# Mutational analysis of a minibinder against lumazine synthase

The site on 6,7-dimethyl-8-ribityllumazine synthase from Paracoccaceae posed a mixed chemical problem: a partner had to cover nonpolar side chains and glycine-rich helical surface while satisfying the polar backbone of a strand and nearby loops. All structures and binding changes described here came from computational modelling rather than measurement.

Target sequence: MASNTQHHELALPRLDGPVRLLAVVAPYYKDITDGLLQGVRTTADAAGASLDVVEVPGALEIPTAVGLAHRSGQYDGFVAL

Starting 90-residue binder: MPAVGVYVLVLLSKSLGKKKGKPLLVAVLQVDEDEDEDEEEEVSVVVVVDGPDGDVEELTITKSFKNKEELEKVAQELIKIFLSLIQELR

Backbone model:
Amino acid sequence: MASNTQHHELALPRLDGPVRLLAVVAPYYKDITDGLLQGVRTTADAAGASLDVVEVPGALEIPTAVGLAHRSGQYDGFVAL
Amino acid sequence: MPAVGVYVLVLLSKSLGKKKGKPLLVAVLQVDEDEDEDEEEEVSVVVVVDGPDGDVEELTITKSFKNKEELEKVAQELIKIFLSLIQELR
Repeated sequence: MASNTQHHELALPRLDGPVRLLAVVAPYYKDITDGLLQGVRTTADAAGASLDVVEVPGALEIPTAVGLAHRSGQYDGFVAL
Repeated sequence: MPAVGVYVLVLLSKSLGKKKGKPLLVAVLQVDEDEDEDEEEEVSVVVVVDGPDGDVEELTITKSFKNKEELEKVAQELIKIFLSLIQELR
């Protein structure tokens, strides 16, 4: 219930500093994963955010990869695919 | 039973220690295969915010797509929302 603004967020957000994203990818279906990742890349590029990508063997490995990367302090947000 | 996405969210919550003043923000993009064979498929983003007090908030947004071009556009829209949340919460 914290939302007091009902904005349609179609425009790119204005970022007030560097945003560093890590996409952690468990590629089950390559066509789907490629499409999702392309959308992530396009949006990160347009907004000026950096995007690193790592692949893991399966979805069970995603939490560990995110946790390690989060504790490194190198990233501001994570995208799990 | 539970989708792989749900299992991933639970593990993230359990395996991450709290960090002072730095929330963990994860966008989990999932595609549900349509069981009923209608050609529309759905992608959901579940944004998980692990706050400094240990509270976990989730936001789910679901969009449909019919082909790869729509999938890419839907992912773009979902990431715009995610970036807005990162900007607001950092």

Initially, the binder's first strand paired with target F78 and A80, its first helix lay near target P63, and its second helix ran across the target helix bearing G35 and G39. Each step mutated the incumbent, the best design so far. Residues belong to the binder unless labelled as the target's.

## Step 1: K22R, V31A, E33P

Our calculations indicated that K22R, V31A and E33P together were neutral toward complex formation, so the starting design remained the incumbent. Loop residue R22 kept lysine's hydrogen bond to the target Y75 backbone and added one to that of target H70. On the first strand, A31 nearly lost target I32 while P33 met target Y29, so gains and losses may have cancelled.

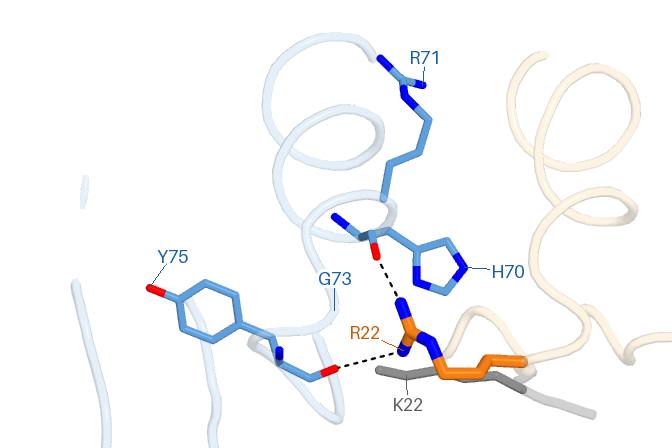
K22R near target H70 and Y75, with the old side chain gray, the new one orange and target residues blue. These views use one predicted model apiece and draw its polar contacts as dashes; a bond that most other predictions lack is treated as absent in the text.

## Step 2: V31A, K68M, A75V

The computed verdict on V31A, K68M and A75V was unchanged binding, and they were not kept. A31 again drew away from target I32, which M68 now reached from the second helix. The larger V75 added target V40 to alanine's contacts with target L36 and G39, suggesting room for a branched side chain.

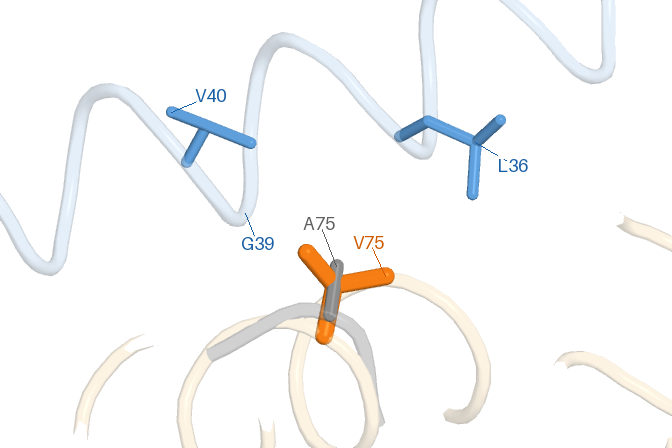
A75V beside target L36, G39 and V40.

## Step 3: K19S, L25V, E72Q

Predicted binding after K19S, L25V and E72Q was on par with that of the incumbent, which stayed. Loop residue S19 gained a hydrogen bond to target H70, and V25 preserved backbone pairing with target F78. Q72 lay against target G35 and Q38 as glutamate had, suggesting that this contact needed no charge.

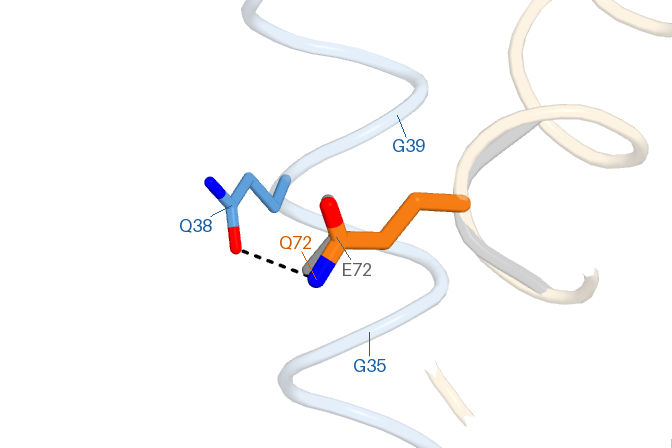
E72Q beside target G35, Q38 and G39.

## Step 4: L25E, E72A, I79R

One would expect the L25E, E72A, I79R variant to bind far more weakly than the incumbent, and it was discarded. No reliable bound arrangement emerged. I79 had rested on target V40, T43 and V79, a largely nonpolar patch probably ill-suited to arginine. However, the pairing strand also acquired a charge and position 72 was shortened, leaving the cause unresolved.

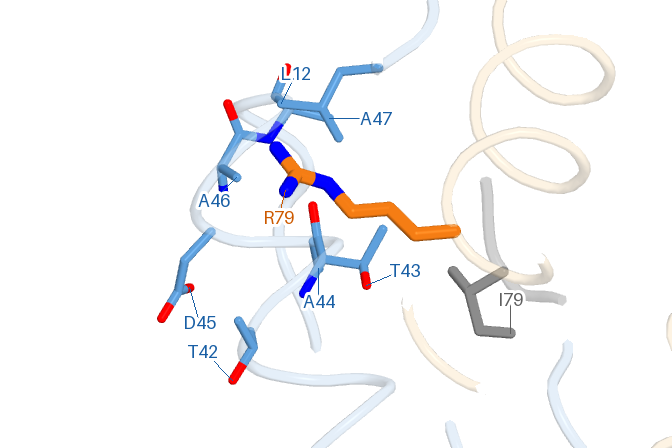
I79R laid onto the earlier design's pose, near target L12, T42 and T43.

## Step 5: L11P, E33V, K80T

L11P, E33V and K80T left predicted binding essentially unchanged and were dropped. P11, in the first helix, lost target P63, while V33 only grazed target Y29 and I32. T80 still touched target L10 and L12 but gave up target P13 and lysine's hydrogen bond to the target L10 backbone. S84 moved against that proline, possibly compensating.

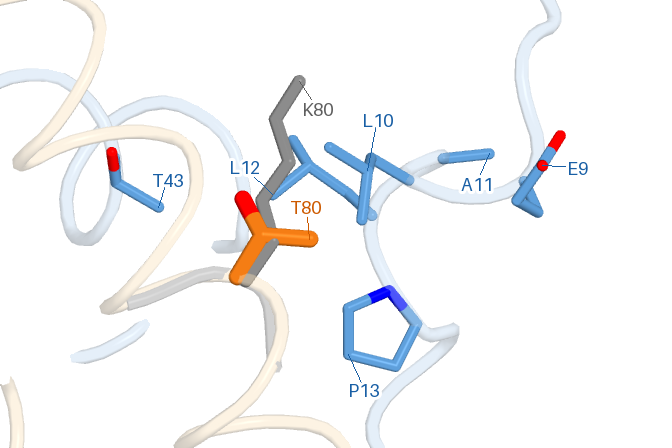
K80T near target L10, L12 and P13.

## Step 6: L16P, K22A, A75G

L16P, K22A and A75G made predicted binding weaker and were rejected. The binder shifted, and its first helix lost target L60 and P63. A22 no longer engaged target H70 or Y75, and G75 scarcely reached the surface around target L36. Proline and glycine also tend to destabilize helices, which may have compounded the lost contacts.

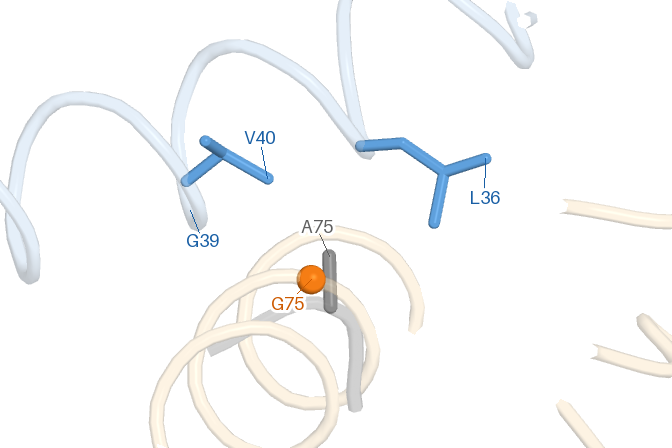
A75G beside target L36, G39 and V40.

## Step 7: L24Q, L25K, L29R

Our calculations indicated that L24Q, L25K and L29R disfavored complex formation, so the incumbent stood. These first-strand leucines had covered target H70, F78, L36 and L81 and paired with the target backbone. None of their polar replacements held a stable contact, and the binder repositioned with L9 pairing to target A80 instead. The nonpolar surface probably could not hold so polar a strand.

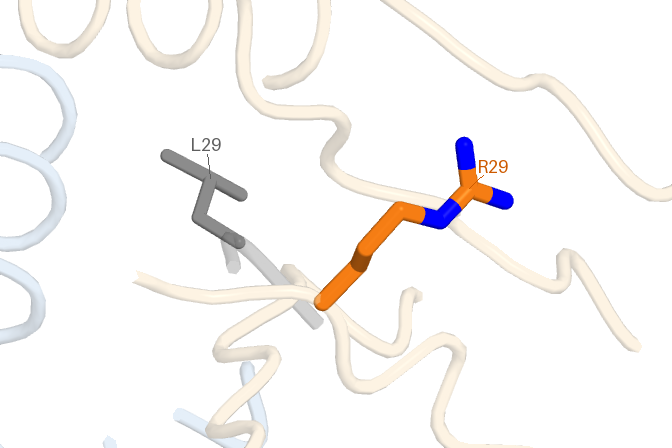
L29R with the old binder laid onto the new pose, where no target residue is close enough to be drawn.

## Step 8: E72Y, Q76N, E77I

The modelled verdict on E72Y, Q76N and E77I, all in the second helix, was reduced binding, and they were set aside. Y72 kept target G35 but lost target Q38. The shorter N76 traded packing on target G39 and T42 for a hydrogen bond to target T43, while I77 reached target H8 and L10. These gains apparently failed to offset the losses, which included L12 leaving target P63 and V66.

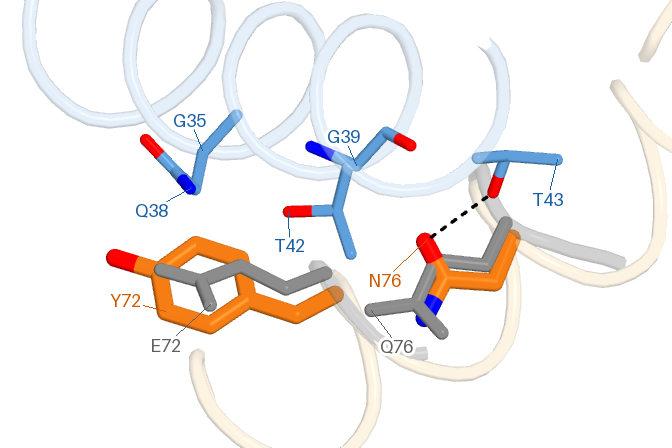
E72Y and Q76N along target G35, Q38, G39, T42 and T43.

## Step 9: V4A, L12M, L83Y

Computed binding after V4A, L12M and L83Y was level with that of the incumbent, which was retained. A4 lost a marginal contact with target A59, and M12 left target P63 and V66. In the second helix, Y83 exchanged target P13 and L21 for target V19, A47 and A49, hydrogen-bonding to the A47 backbone. The larger ring seemed to find an alternative seat.

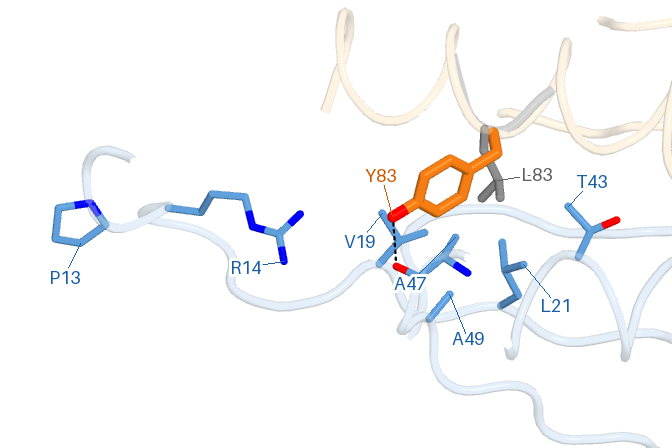
L83Y among target P13, V19, L21, A47 and A49.

## Step 10: L12M, L25E, V26H

One would expect the L12M, L25E, V26H variant to bind more weakly than the incumbent, and it was not adopted. E25 and H26 both lost target F78, and the binder rearranged so that M12 paired with it instead. Because L12M had been tolerated in step 9, the polar strand mutations were the likelier cause.

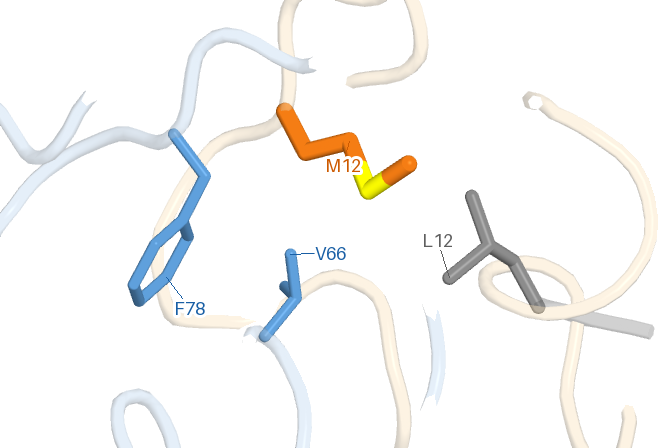
L12M near target V66 and F78, with the old binder laid onto the new pose.

## Step 11: V8I, V43A, I79V

V8I, V43A and I79V left modelled binding about the same and were not carried forward. I8 preserved contacts with target A59 and I62, and A43 lost only a glancing one with target L36. V79 kept target V40 and T43 but no longer reached target V79, suggesting that a slightly smaller nonpolar residue sufficed.

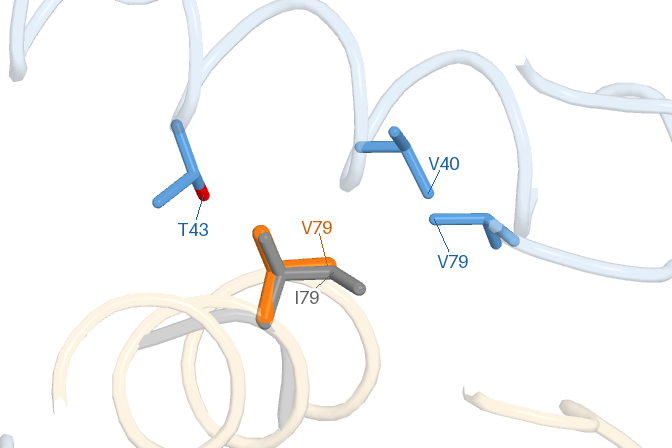
I79V beside target V40, T43 and V79.

## Step 12: V4F, A27Y, R90E

V4F, A27Y and R90E made computed binding weaker and were discarded. The binder shifted, F4 found no lasting partner, and Y27 lost alanine's backbone pairing with target F78 and A80, perhaps through crowding. At the C-terminus, E90 gave up arginine's hydrogen bonds to the backbone of target G17 and P18 and lay near the like-charged target D76.

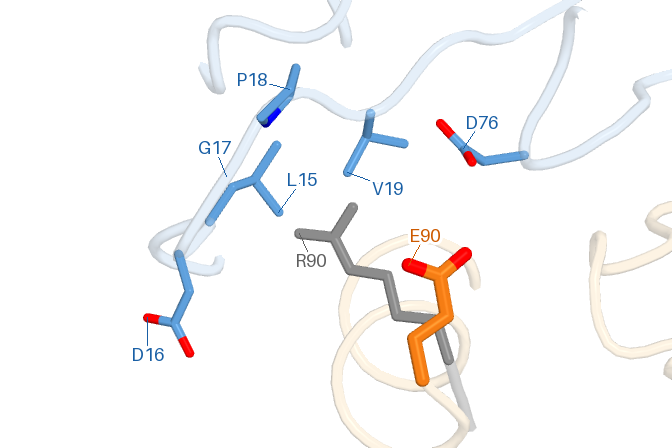
R90E near target G17, P18 and D76.

## Step 13: I81V, S84R, Q87L

Our calculations indicated that I81V, S84R and Q87L were neutral toward complex formation, and the incumbent remained. Along the second helix, V81 brushed target L10, while R84 touched target P13 and hydrogen-bonded to the target A11 backbone. L87 kept target L15 but could not reproduce glutamine's hydrogen bonds to target D16, so the changes may have balanced.

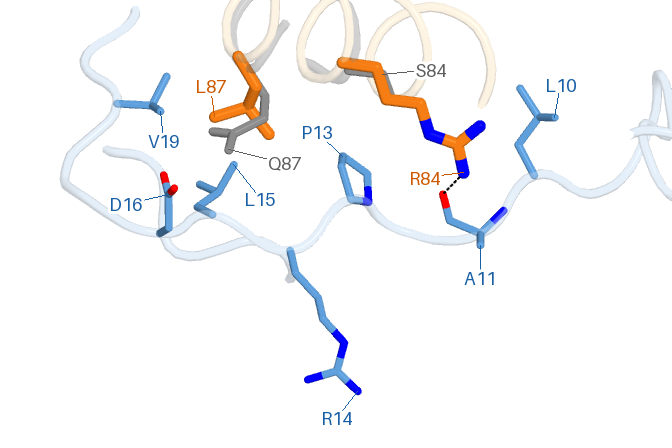
Q87L and S84R near target A11, P13, L15 and D16.

## Step 14: L11I, K22L, L25V

The predicted verdict on L11I, K22L and L25V was unchanged binding, and they were not retained. I11 lost target P63, while V25 again maintained strand pairing. L22 rested on target H70 without the hydrogen bond to target Y75, suggesting that this bond was dispensable. It also removed a positive charge near target R20.

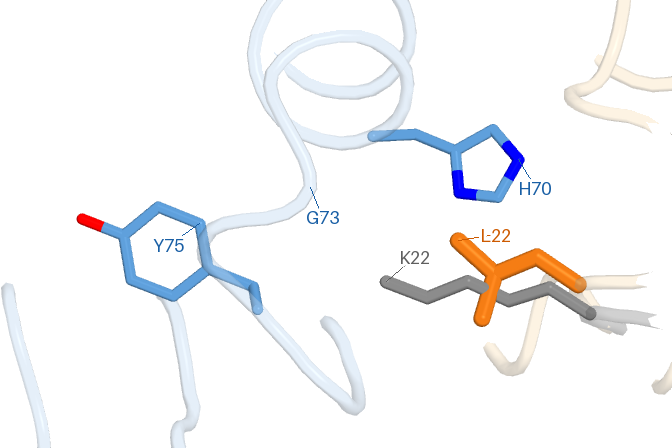
K22L near target H70, G73 and Y75.

## Step 15: E41K, L71F, F82T

Predicted binding after E41K, L71F and F82T was worse than that of the incumbent, which stayed. The binder shifted and K41 lost a faint contact with target I32. F71 added target D31 to leucine's contacts, but T82 lost target G77, F78 and V79. Removing the aromatic ring that linked the second helix to the target strand was a plausible cause, though not isolated.

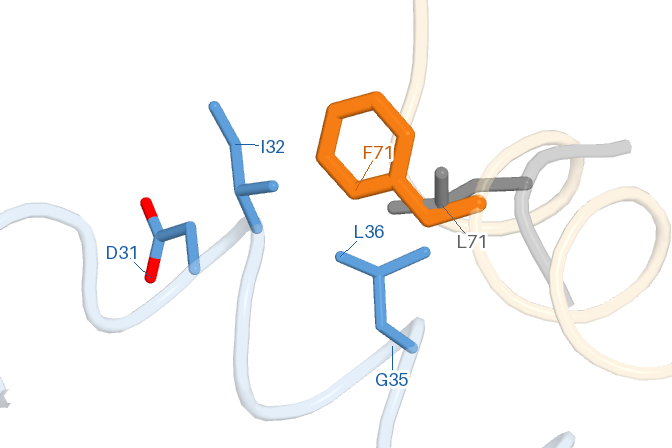
L71F beside target D31, I32, G35 and L36.

## Step 16: K22R, L25V, A75V

One would expect the K22R, L25V, A75V variant to bind more tightly, and it became the incumbent. R22 hydrogen-bonded to the target Y75 backbone, V25 paired with target F78, and V75 covered target L36 and G39, much as their predecessors had. Elsewhere, V31 gained target L36, M1 met target Y28, and K73 formed a salt bridge with target E9. Each mutation had appeared in a neutral step, so none could be credited alone.

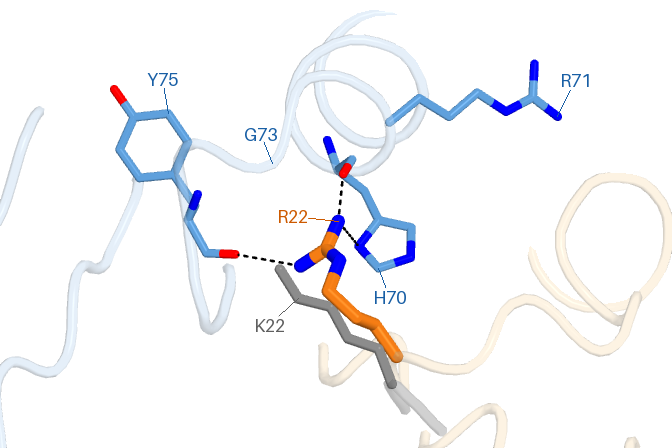
K22R near target H70, R71, G73 and Y75.

## Step 17: M1S, E42I, D50V

M1S, E42I and D50V strengthened predicted binding and were carried forward into the new incumbent. S1 gave up methionine's packing on target Y28 and Y29, and positions 42 and 50 had no stable target contact before or after. The contacts did not explain the gain. Isoleucine and valine favor strands and may have stabilized the binder's second strand.

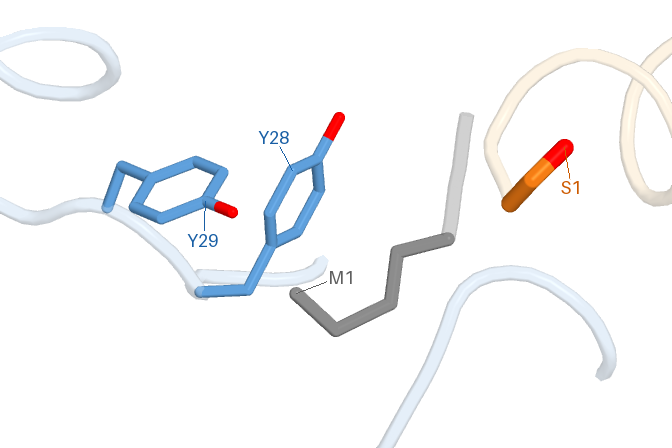
M1S near target Y28 and Y29.

## Step 18: L24A, E41D, V75F

L24A, E41D and V75F made predicted binding much weaker and were rejected. A24 kept target H70 but lost target F78, and D41 no longer grazed target I32. F75 reached target L81 but left target G39, while V31 lost target I32 and L36. An underfilled position 24, an overfilled position 75, or both could have been responsible.

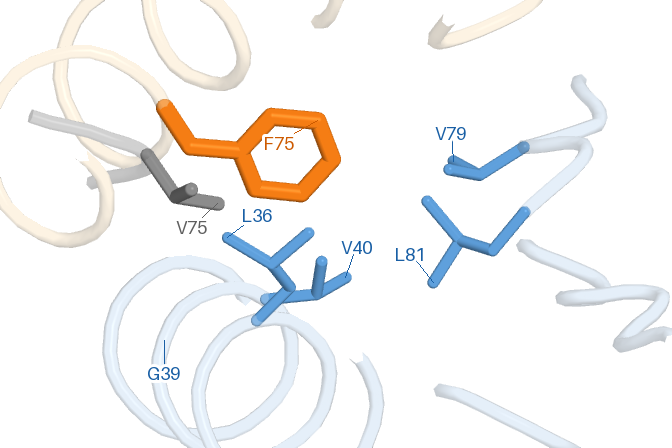
V75F among target L36, G39, V40, V79 and L81.

## Step 19: P23A, L24N, I86T

Our calculations indicated that P23A, L24N and I86T strongly disfavored complex formation, and the incumbent was kept. The binder shifted, A23 and N24 left target H70, N24 also lost target F78, and T86 lost target V19. R22's backbone hydrogen bonds disappeared too. Smaller, more polar side chains probably covered these surfaces poorly.

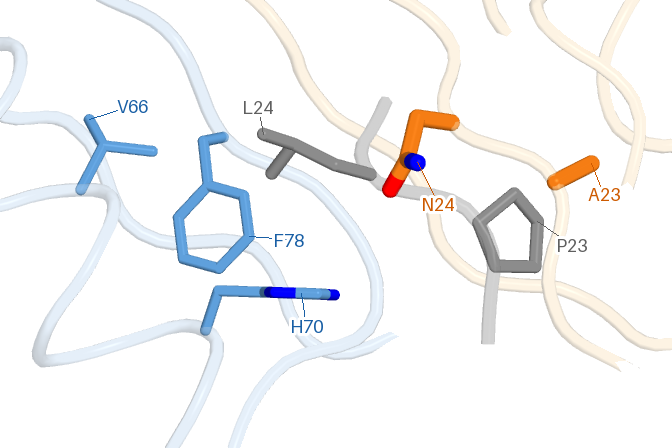
L24N and P23A near target V66, H70 and F78.

## The resulting design and the target's preferences

The best design came from step 17 and carried M1S, K22R, L25V, E42I, D50V and A75V. It was predicted to bind far better than the starting design, with a confidently modelled interface.

Final sequence: SPAVGVYVLVLLSKSLGKKKGRPLVVAVLQVDEDEDEDEEEIVSVVVVVVGPDGDVEELTITKSFKNKEELEKVVQELIKIFLSLIQELR

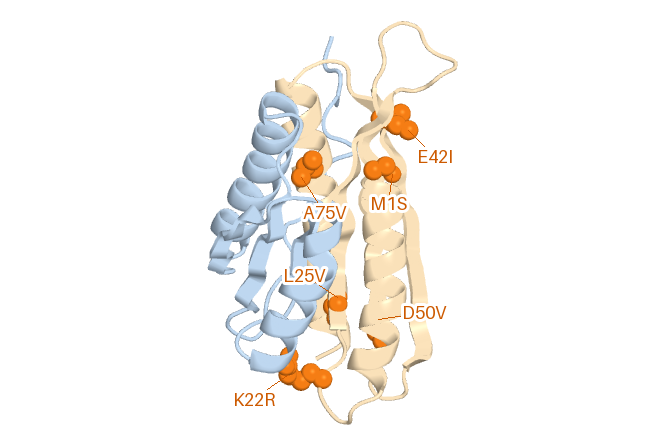
The final complex, with the target pale blue, the binder pale orange and side chains that differ from the start shown as orange spheres.

The predictions favored a nonpolar strand at positions 24 to 29, paired with target F78 and A80. This meant leucine at 24 and 29, valine or leucine at 25, valine at 26 and alanine at 27. Along the second helix, they favored L71 and a compact residue at 75 against target L36, isoleucine or valine at 79 against target V40, F82 against the target strand, and I86 against target V19. Arginines at 22 and 90 supplied hydrogen bonds to target loop backbone, although positions 22, 80 and 87 tolerated losing such bonds.

The models argued against polar or charged residues in the pairing strand, shrinking L24 or F82, glycine or phenylalanine at 75, and arginine at 79. Because every mutation was tested alongside others, each of these preferences remains an inference.